Designing a minibinder against an Hsp90 ATPase activator homologue

The target is the Activator of Hsp90 ATPase homologue 1/2-like C-terminal domain-containing protein from Burkholderiales.

Target sequence: MPATQSQADEQVRIERNYPVAIEKVWQAWTDPQALSRWFGASNEGSTTSAEVDLRAGGRYRITTTLADGKTNDVSGEYQVVEVRHRLVFSWAWRSTPDRVSRVSIHFVAREDGTTDLHFVHDRFFDAQARQNHERGWQTLFVHLDACIQNPSEGH

Starting binder: SSVEAENIPDITEAQKLGGGNIFVVYFEDGMFFEMPTEELYKFAKEQYEKAEKLLKSGKLSKEEREKLEERKKELAEIIKMLEEELKQ

The predicted pose of the binder on its target:
């Protein structure tokens, strides 16, 4: 008998505290130029572009052109846009457009001038999708952390 | 150990980045991650061993077994490529 398989309702959860004002953390997630700097592989020859219509019901698309010329893209719809408080959007890869998951981000400005970020990605198709995205987000958060915390380069 | 075949990553491609000490690894859906060559070798070997254990467990459906055999094959190809890289 196969092990009990819960449907893809487990989540990826990441917590950060950044030594910057909330506006910079918000910009990293909402500004196409900021997204293009941190979202993607770190190799030379890979490029990223982003299109963002930042409103509830608006859409986004992030396209990465890989070193071999192949493109990869993820897109979705903003469900909640509460400026500098909360961002919720759907997430689907072009290759599996019917596997729609959800990213939820909560931003908190602290009294010491730092910013907390609470990231949740949930509603995965299955446990493998969750685990794949956990690995991917760990990589992407290394890039994001560097982008936010390097005021001269942002990379 | 876990008997769930879905915990073995569905890696479709791994590509060397820059000077050869980091690879990018792609999953079937398009998500990706980066890992240093030696670390990726250890990771791929561990996943291959997990797949072998699951296949021997007798707990998989035919569909699960077929999917896991395909993942194991892709892991073996990646392992072979990494062994060649590590010989250098």
């Amino acid at each position: 008998m196969p092990a009990t398989q819960s449907q893809a309702d487990e989540q990826v959860r990441i917590e950060r505290n950044y030594p910057v004002a909330i506006e910079k953390v918000w910009q990293a997630w909402t500004d196409p130029q900021a997204l293009s700097r941190w979202f993607g592989a770190s190799n030379e020859g890979s490029t990223t572009s982003a299109e963002v219509d930042l409103r509830a019901g608006g859409r986004y698309r992030i396209t990465t052109t890989l070193a071999d010329g192949k493109t990869n893209d993820v897109s979705g719809e903003y469900q909640v846009v509460e400026v500098r408080h909360r961002l919720v959007f759907s997430w689907a890869w072009r290759s599996t457009p019917d596997r729609v998951s959800r990213v939820s981000i909560h931003f908190v400005a602290r009294e010491d001038g730092t910013t907390d970020l609470h990231f949740v990605h949930d509603r995965f198709f299955d446990a493998q999708a969750r685990q794949n995205h956990e690995r991917g987000w760990q990589t992407l958060f290394v890039h994001l952390d560097a982008c936010i915390q390097n005021p001269s380069e942002g990379h | 150990s876990s008997v769930e075949a879905e915990n073995i990553p569905d890696i479709t491609e791994a590509q060397k980045l820059g000077g050869g000490n980091i690879f990018v690894v792609y999953f079937e859906d398009g998500m990706f991650f980066e890992m240093p060559t030696e670390e990726l070798y250890k990771f791929a070997k561990e996943q291959y061993e997990k797949a072998e254990k699951l296949l021997k467990s007798g707990k998989l459906s035919k569909e699960e077994r077929e999917k896991l055999e395909e993942r194991k094959k892709e892991l073996a190809e990646i392992i072979k490529m990494l062994e060649e890289e590590l010989k250098q």

Every structure and every change in binding below comes from prediction, not measurement.

The first mutant changes the binder's Y to I at position 26, F to L at 27 and E to N at 28. The original residues lie against target L66, lean on N132 and R135, and graze S95, respectively. Predicted binding is reduced, so the starting sequence remains the working design. Binder L27 keeps target N132 but misses R135, perhaps because leucine lacks the ring's reach.

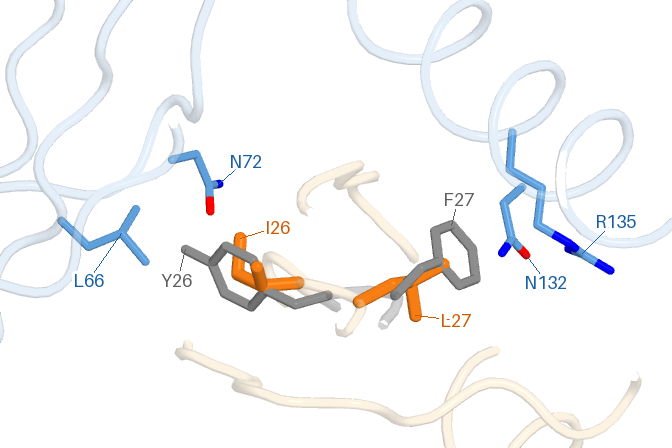
F to L at position 27 and Y to I at 26, with old side chains gray, new ones orange, and target L66, N132 and R135 blue. These views use one predicted model apiece and draw its polar contacts as dashes; some don't hold up in repeat predictions, and the text doesn't count them.

Next come P to A at position 9 and G to K at 18, loop sites that skim target Q128 and N132, and E44, respectively. Computed binding goes up, and both substitutions are kept. Binder K18 forms a salt bridge with target E44, a plausible source of the gain, although binder E13 loses its bridge to target K70.

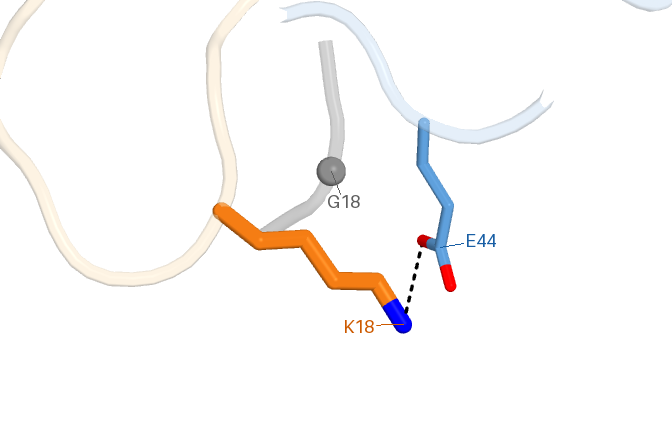
G to K at position 18, beside target E44.

The third mutant has E to S at position 6, L to P at 17 and F to Y at 43. The old residues contact target Q128, the S42–N43 loop and R135, respectively. This is expected to be a weaker binder and is set aside. The backbone hydrogen bond to target Q128 and the salt bridge to E44 disappear; rigid proline may misplace the binder's neighboring K18.

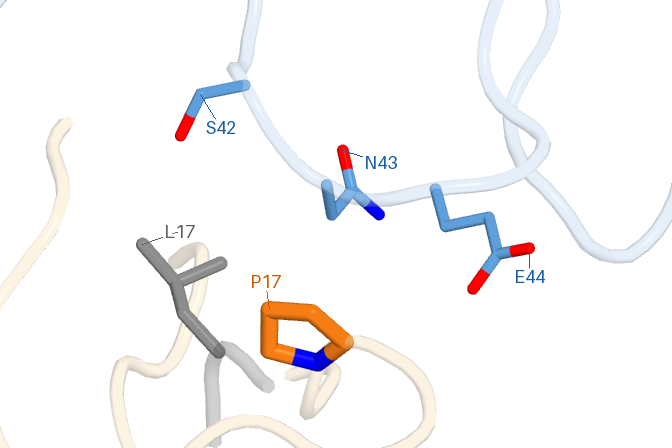
L to P at position 17, with target S42, N43 and E44.

Now consider I to V at position 8, Y to F at 26 and F to Y at 27. Beforehand, position 8 bonds through its backbone to target Q128, 26 contacts target N43 and L66, and 27 rests on target N132. Predicted binding is improved, and this becomes the working design. Binder Y27 adds a hydrogen bond to target R135, while binder F26 retains only target L66. The new hydroxyl probably helps, though its effect is not isolated.

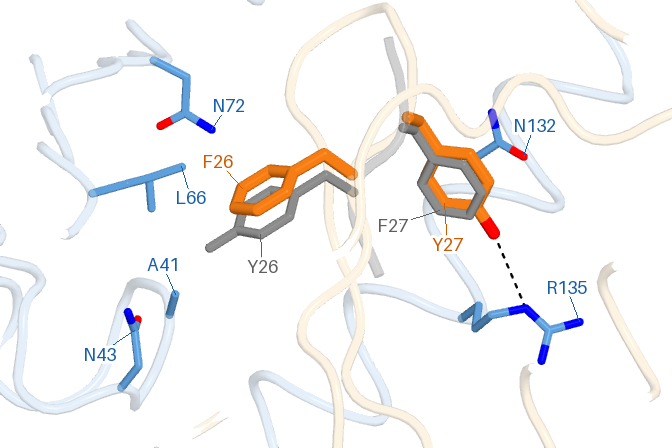
Y to F at position 26 and F to Y at 27, with target N43, L66, N132 and R135.

The fifth mutant combines E to G at position 13, Y to F at 27 and E to D at 28. The outgoing residues sit near target D68, bond to R135 and brush S95, respectively. Computed binding goes down sharply, and the working design stands. Binder F27 touches target R135 but cannot hydrogen-bond to it, and glycine may also loosen the first strand.

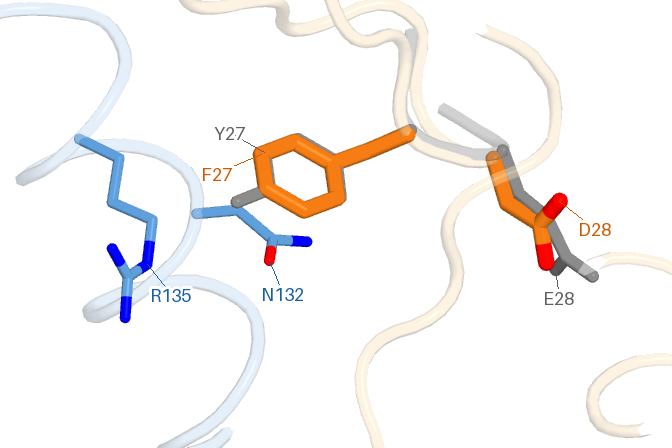
Y to F at position 27 and E to D at 28, with target N132 and R135.

A to L at position 5 and V to T at 24 alter a residue with no lasting target contact and one that grazes target A41. The pair is predicted to diminish binding greatly and is dropped. The binder docks differently, its T24 hydrogen-bonding to target N132. The old contacts do not explain so large a loss.

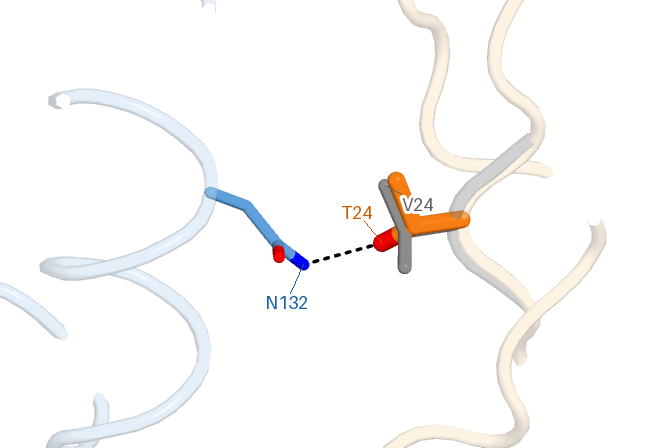
V to T at position 24 near target N132, with the old binder overlaid on the new pose.

The seventh mutant carries E to D at position 6, L to N at 17 and F to W at 33. Position 6 has no steady partner here, while 17 rests on target N43 and 33 on target R135. A much weaker binder is expected, so none is kept. In a different docking arrangement, binder W33 meets target T64, L66, N72 and W93. Possibly the larger ring fits its original site poorly.

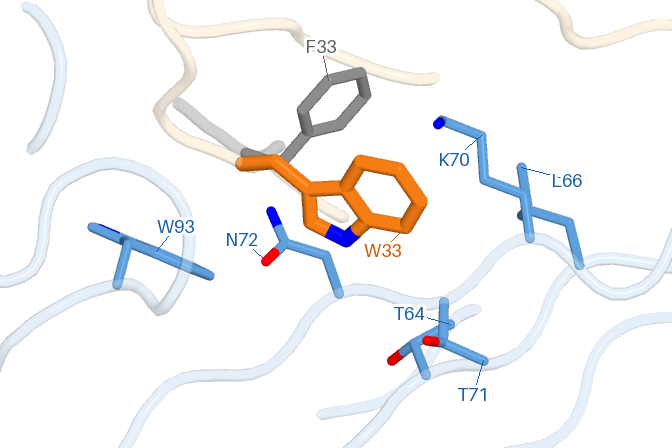
F to W at position 33 near target L66, N72 and W93, with the old binder overlaid on the new pose.

Take Q to K at position 15 with L to G at 17. The glutamine lightly touches target N43, L66 and D68, and the leucine lies on N43. These substitutions are predicted to boost binding and join the working design. Binder K15 rests on target N43 and forms a salt bridge with D68. Charge pairing likely helps, and glycine may let the loop settle closer, since binder K18 now reaches target S42.

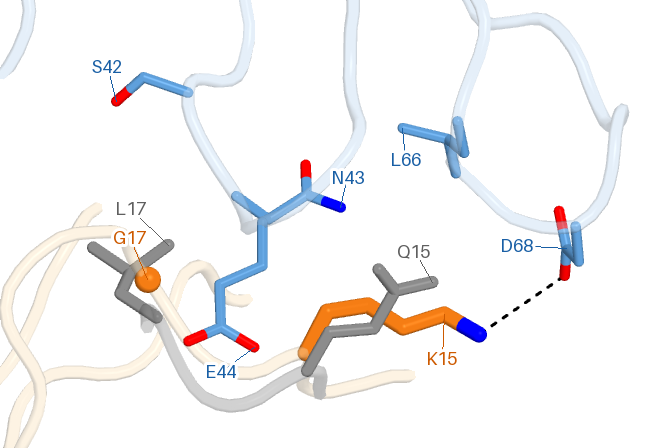
Q to K at position 15 and L to G at 17, with target S42, N43 and D68.

The ninth mutant has Y to H at position 27, E to L at 34 and F to Q at 43. Both aromatics contact target R135, and the glutamate hydrogen-bonds to target S42 and H143. Predicted binding is greatly reduced, and the mutant is discarded. It cannot be placed reliably on the target, so its contacts are unknown, but leucine cannot supply glutamate's side-chain hydrogen bonds.

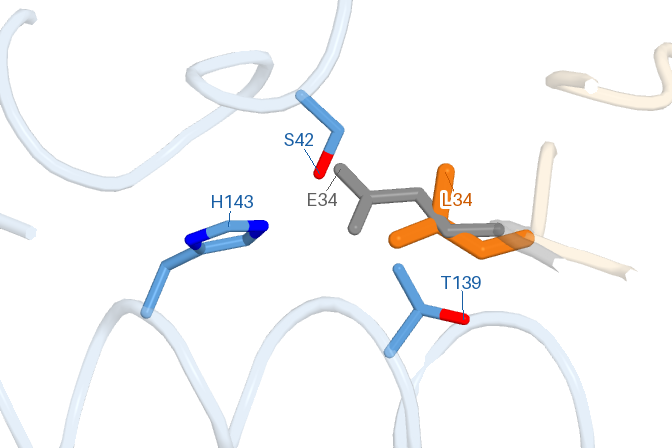
E to L at position 34, with target S42, T139 and H143.

Another mutant pairs G to M at position 17, which skims target S42 through E44, with E to S at 34, the partner of target S42, T139 and H143. Computed binding falls steeply, and neither is retained. Binder M17 lies against target S42 and N43, but binder S34 keeps only the backbone bond to target T139. Serine is probably too short to span the site.

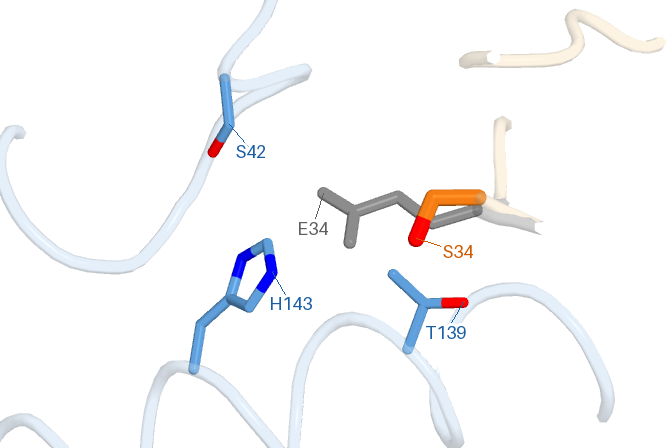
E to S at position 34, with target S42, T139 and H143.

Next are K to A at position 16, F to I at 26 and Y to F at 27. The lysine pairs backbones with target E44, the phenylalanine covers A41 and L66, and the tyrosine bonds to R135. This is expected to be a far weaker binder, and the working design stays. The binder shifts and loses contacts at each site, suggesting that these residues together hold it in register.

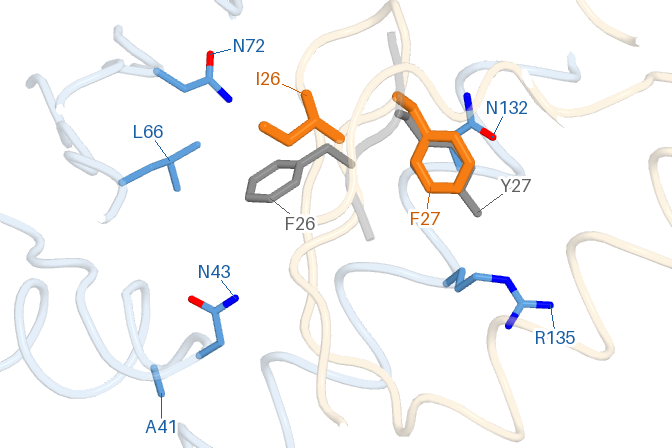
F to I at position 26 and Y to F at 27, with target A41, L66, N132 and R135.

The twelfth mutant changes D to Y at position 10, M to I at 31 and E to L at 34. The aspartate bonds to target N132, the methionine nestles among target W93, H133, G136 and W137, and the glutamate bonds to target S42 and H143. Computed binding drops heavily, and the set is rejected. No trustworthy complex emerges; lost hydrogen bonds or a poor fit of branched isoleucine could be responsible.

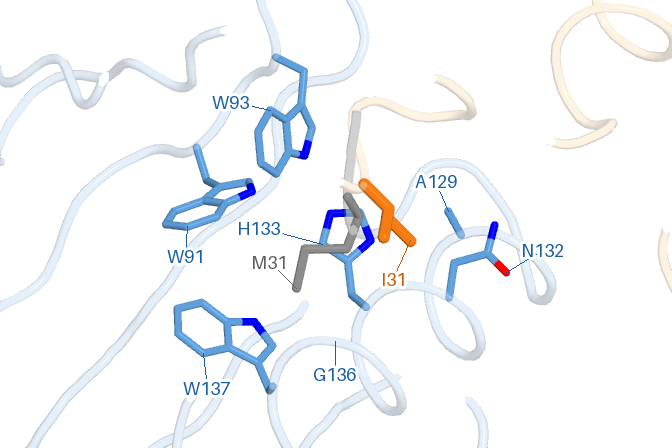
M to I at position 31, with target W93, H133, G136 and W137.

A to V at position 9 and D to Q at 29 replace a residue that grazes target Q128 and one that contacts target W93 and S95. They are predicted to diminish binding severely and are left behind. The binder shifts, its Q29 meeting target A41 and H143 and its M31 leaving target W137. Aspartate, common in tight turns, may be shaping this loop.

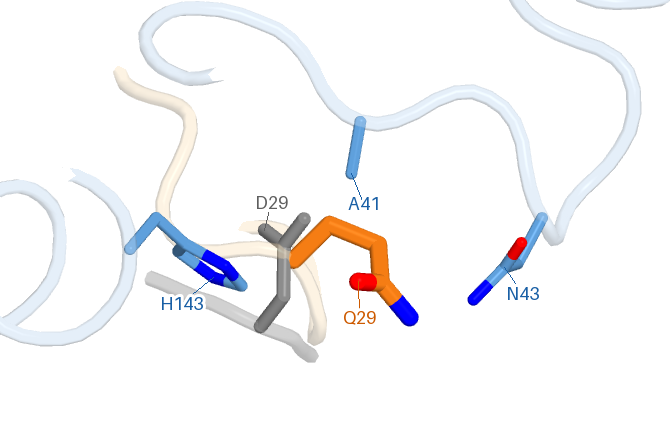
D to Q at position 29 near target A41 and H143, with the old binder overlaid on the new pose.

The next mutant has E to K at position 13, V to T at 24 and Y to P at 27. In the working design, these form a salt bridge with target K70, rest on A41 and N43, and bond to R135, respectively. Predicted binding is much reduced, so nothing carries forward. The bridge and the bond vanish, and the threonine makes only glancing contact. Target K70 may repel the lysine, and proline may distort the loop.

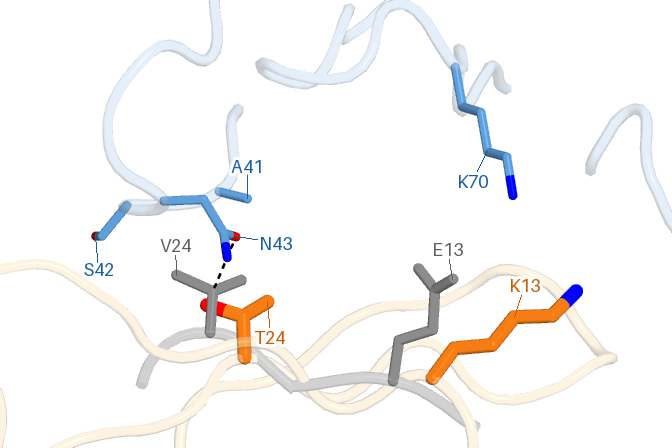
V to T at position 24 and E to K at 13, with target A41, N43 and K70.

K to S at position 16 and Y to F at 27 revisit the partners of target E44 and of target N132 and R135. Computed binding goes far down, and the working design is unchanged. The binder slides, leaving its F27 without a steady partner and its S16 near target Q128. This again suggests that the hydroxyl matters, although it is never removed alone.

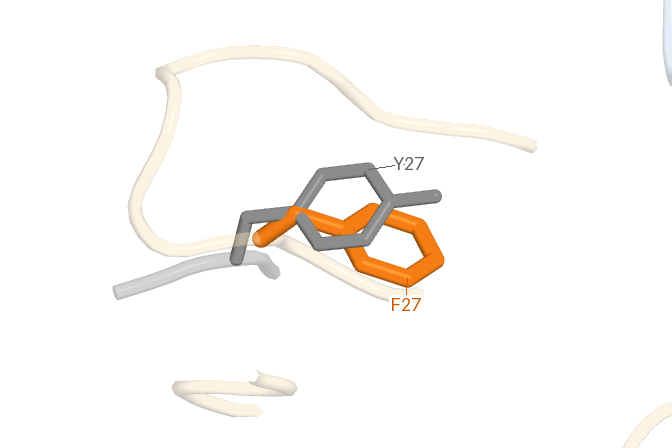
Y to F at position 27, with the old binder overlaid on the new pose and no target residue near enough to draw.

The sixteenth mutant joins G to H at position 17, beside target S42 through E44, with D to T at 29, against target W93 and S95. A much weaker binder is expected, and it is not adopted. The docking changes, bringing binder H17 to target R99 and Q128, and binder T29 to target N43. Either substitution could have reshaped its loop.

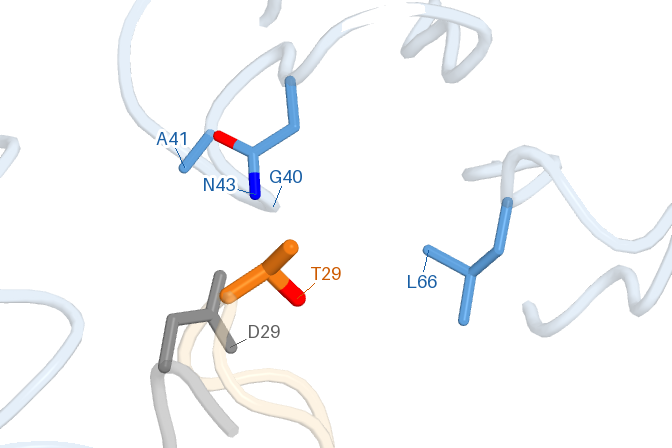
D to T at position 29 near target A41 and N43, with the old binder overlaid on the new pose.

The best design is therefore the eighth mutant, with predicted binding greatly improved over the start. Its new residues are V8, A9, K15, G17, K18, F26 and Y27.

Final binder: SSVEAENVADITEAKKGKGGNIFVVFYEDGMFFEMPTEELYKFAKEQYEKAEKLLKSGKLSKEEREKLEERKKELAEIIKMLEEELKQ

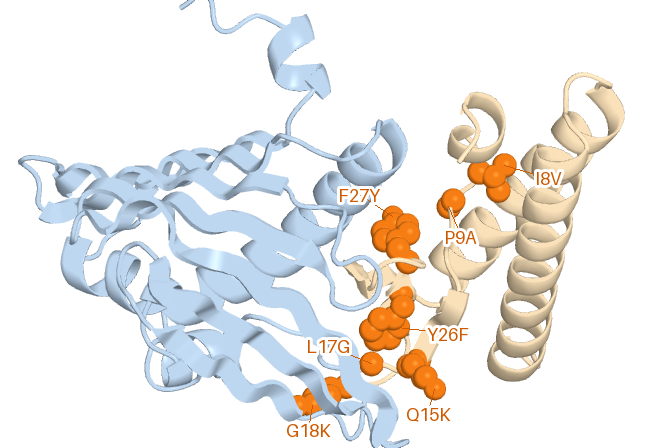
The final complex, with the target pale blue, the binder pale orange, and side chains that differ from the start as orange spheres.

Against this target, the predictions favor a hydrophobic strand edged by polar contacts. Binder M31 and F32 cover the target patch around W93, W137 and L140, while binder F33 and F43 lean on target R135. Around them, the favored residues are glutamate at 34 to reach target S42 and H143, tyrosine at 27 to bond to R135, and aspartates at 10 and 29 beside N132 and W93. Nonpolar residues at 24 and 26 suit target A41. Charges are best matched, with binder E13 facing target K70 and binder K15 and K18 facing target D68 and E44.

Since substitutions always come in groups, individual roles remain inferences. The predictions nevertheless disfavor mutants that remove the hydroxyl at binder position 27, replace the acids at 13, 29 or 34 or the lysine at 16, put threonine at 24, enlarge the ring at 33, or trade the glycine at 17 for a bulky residue.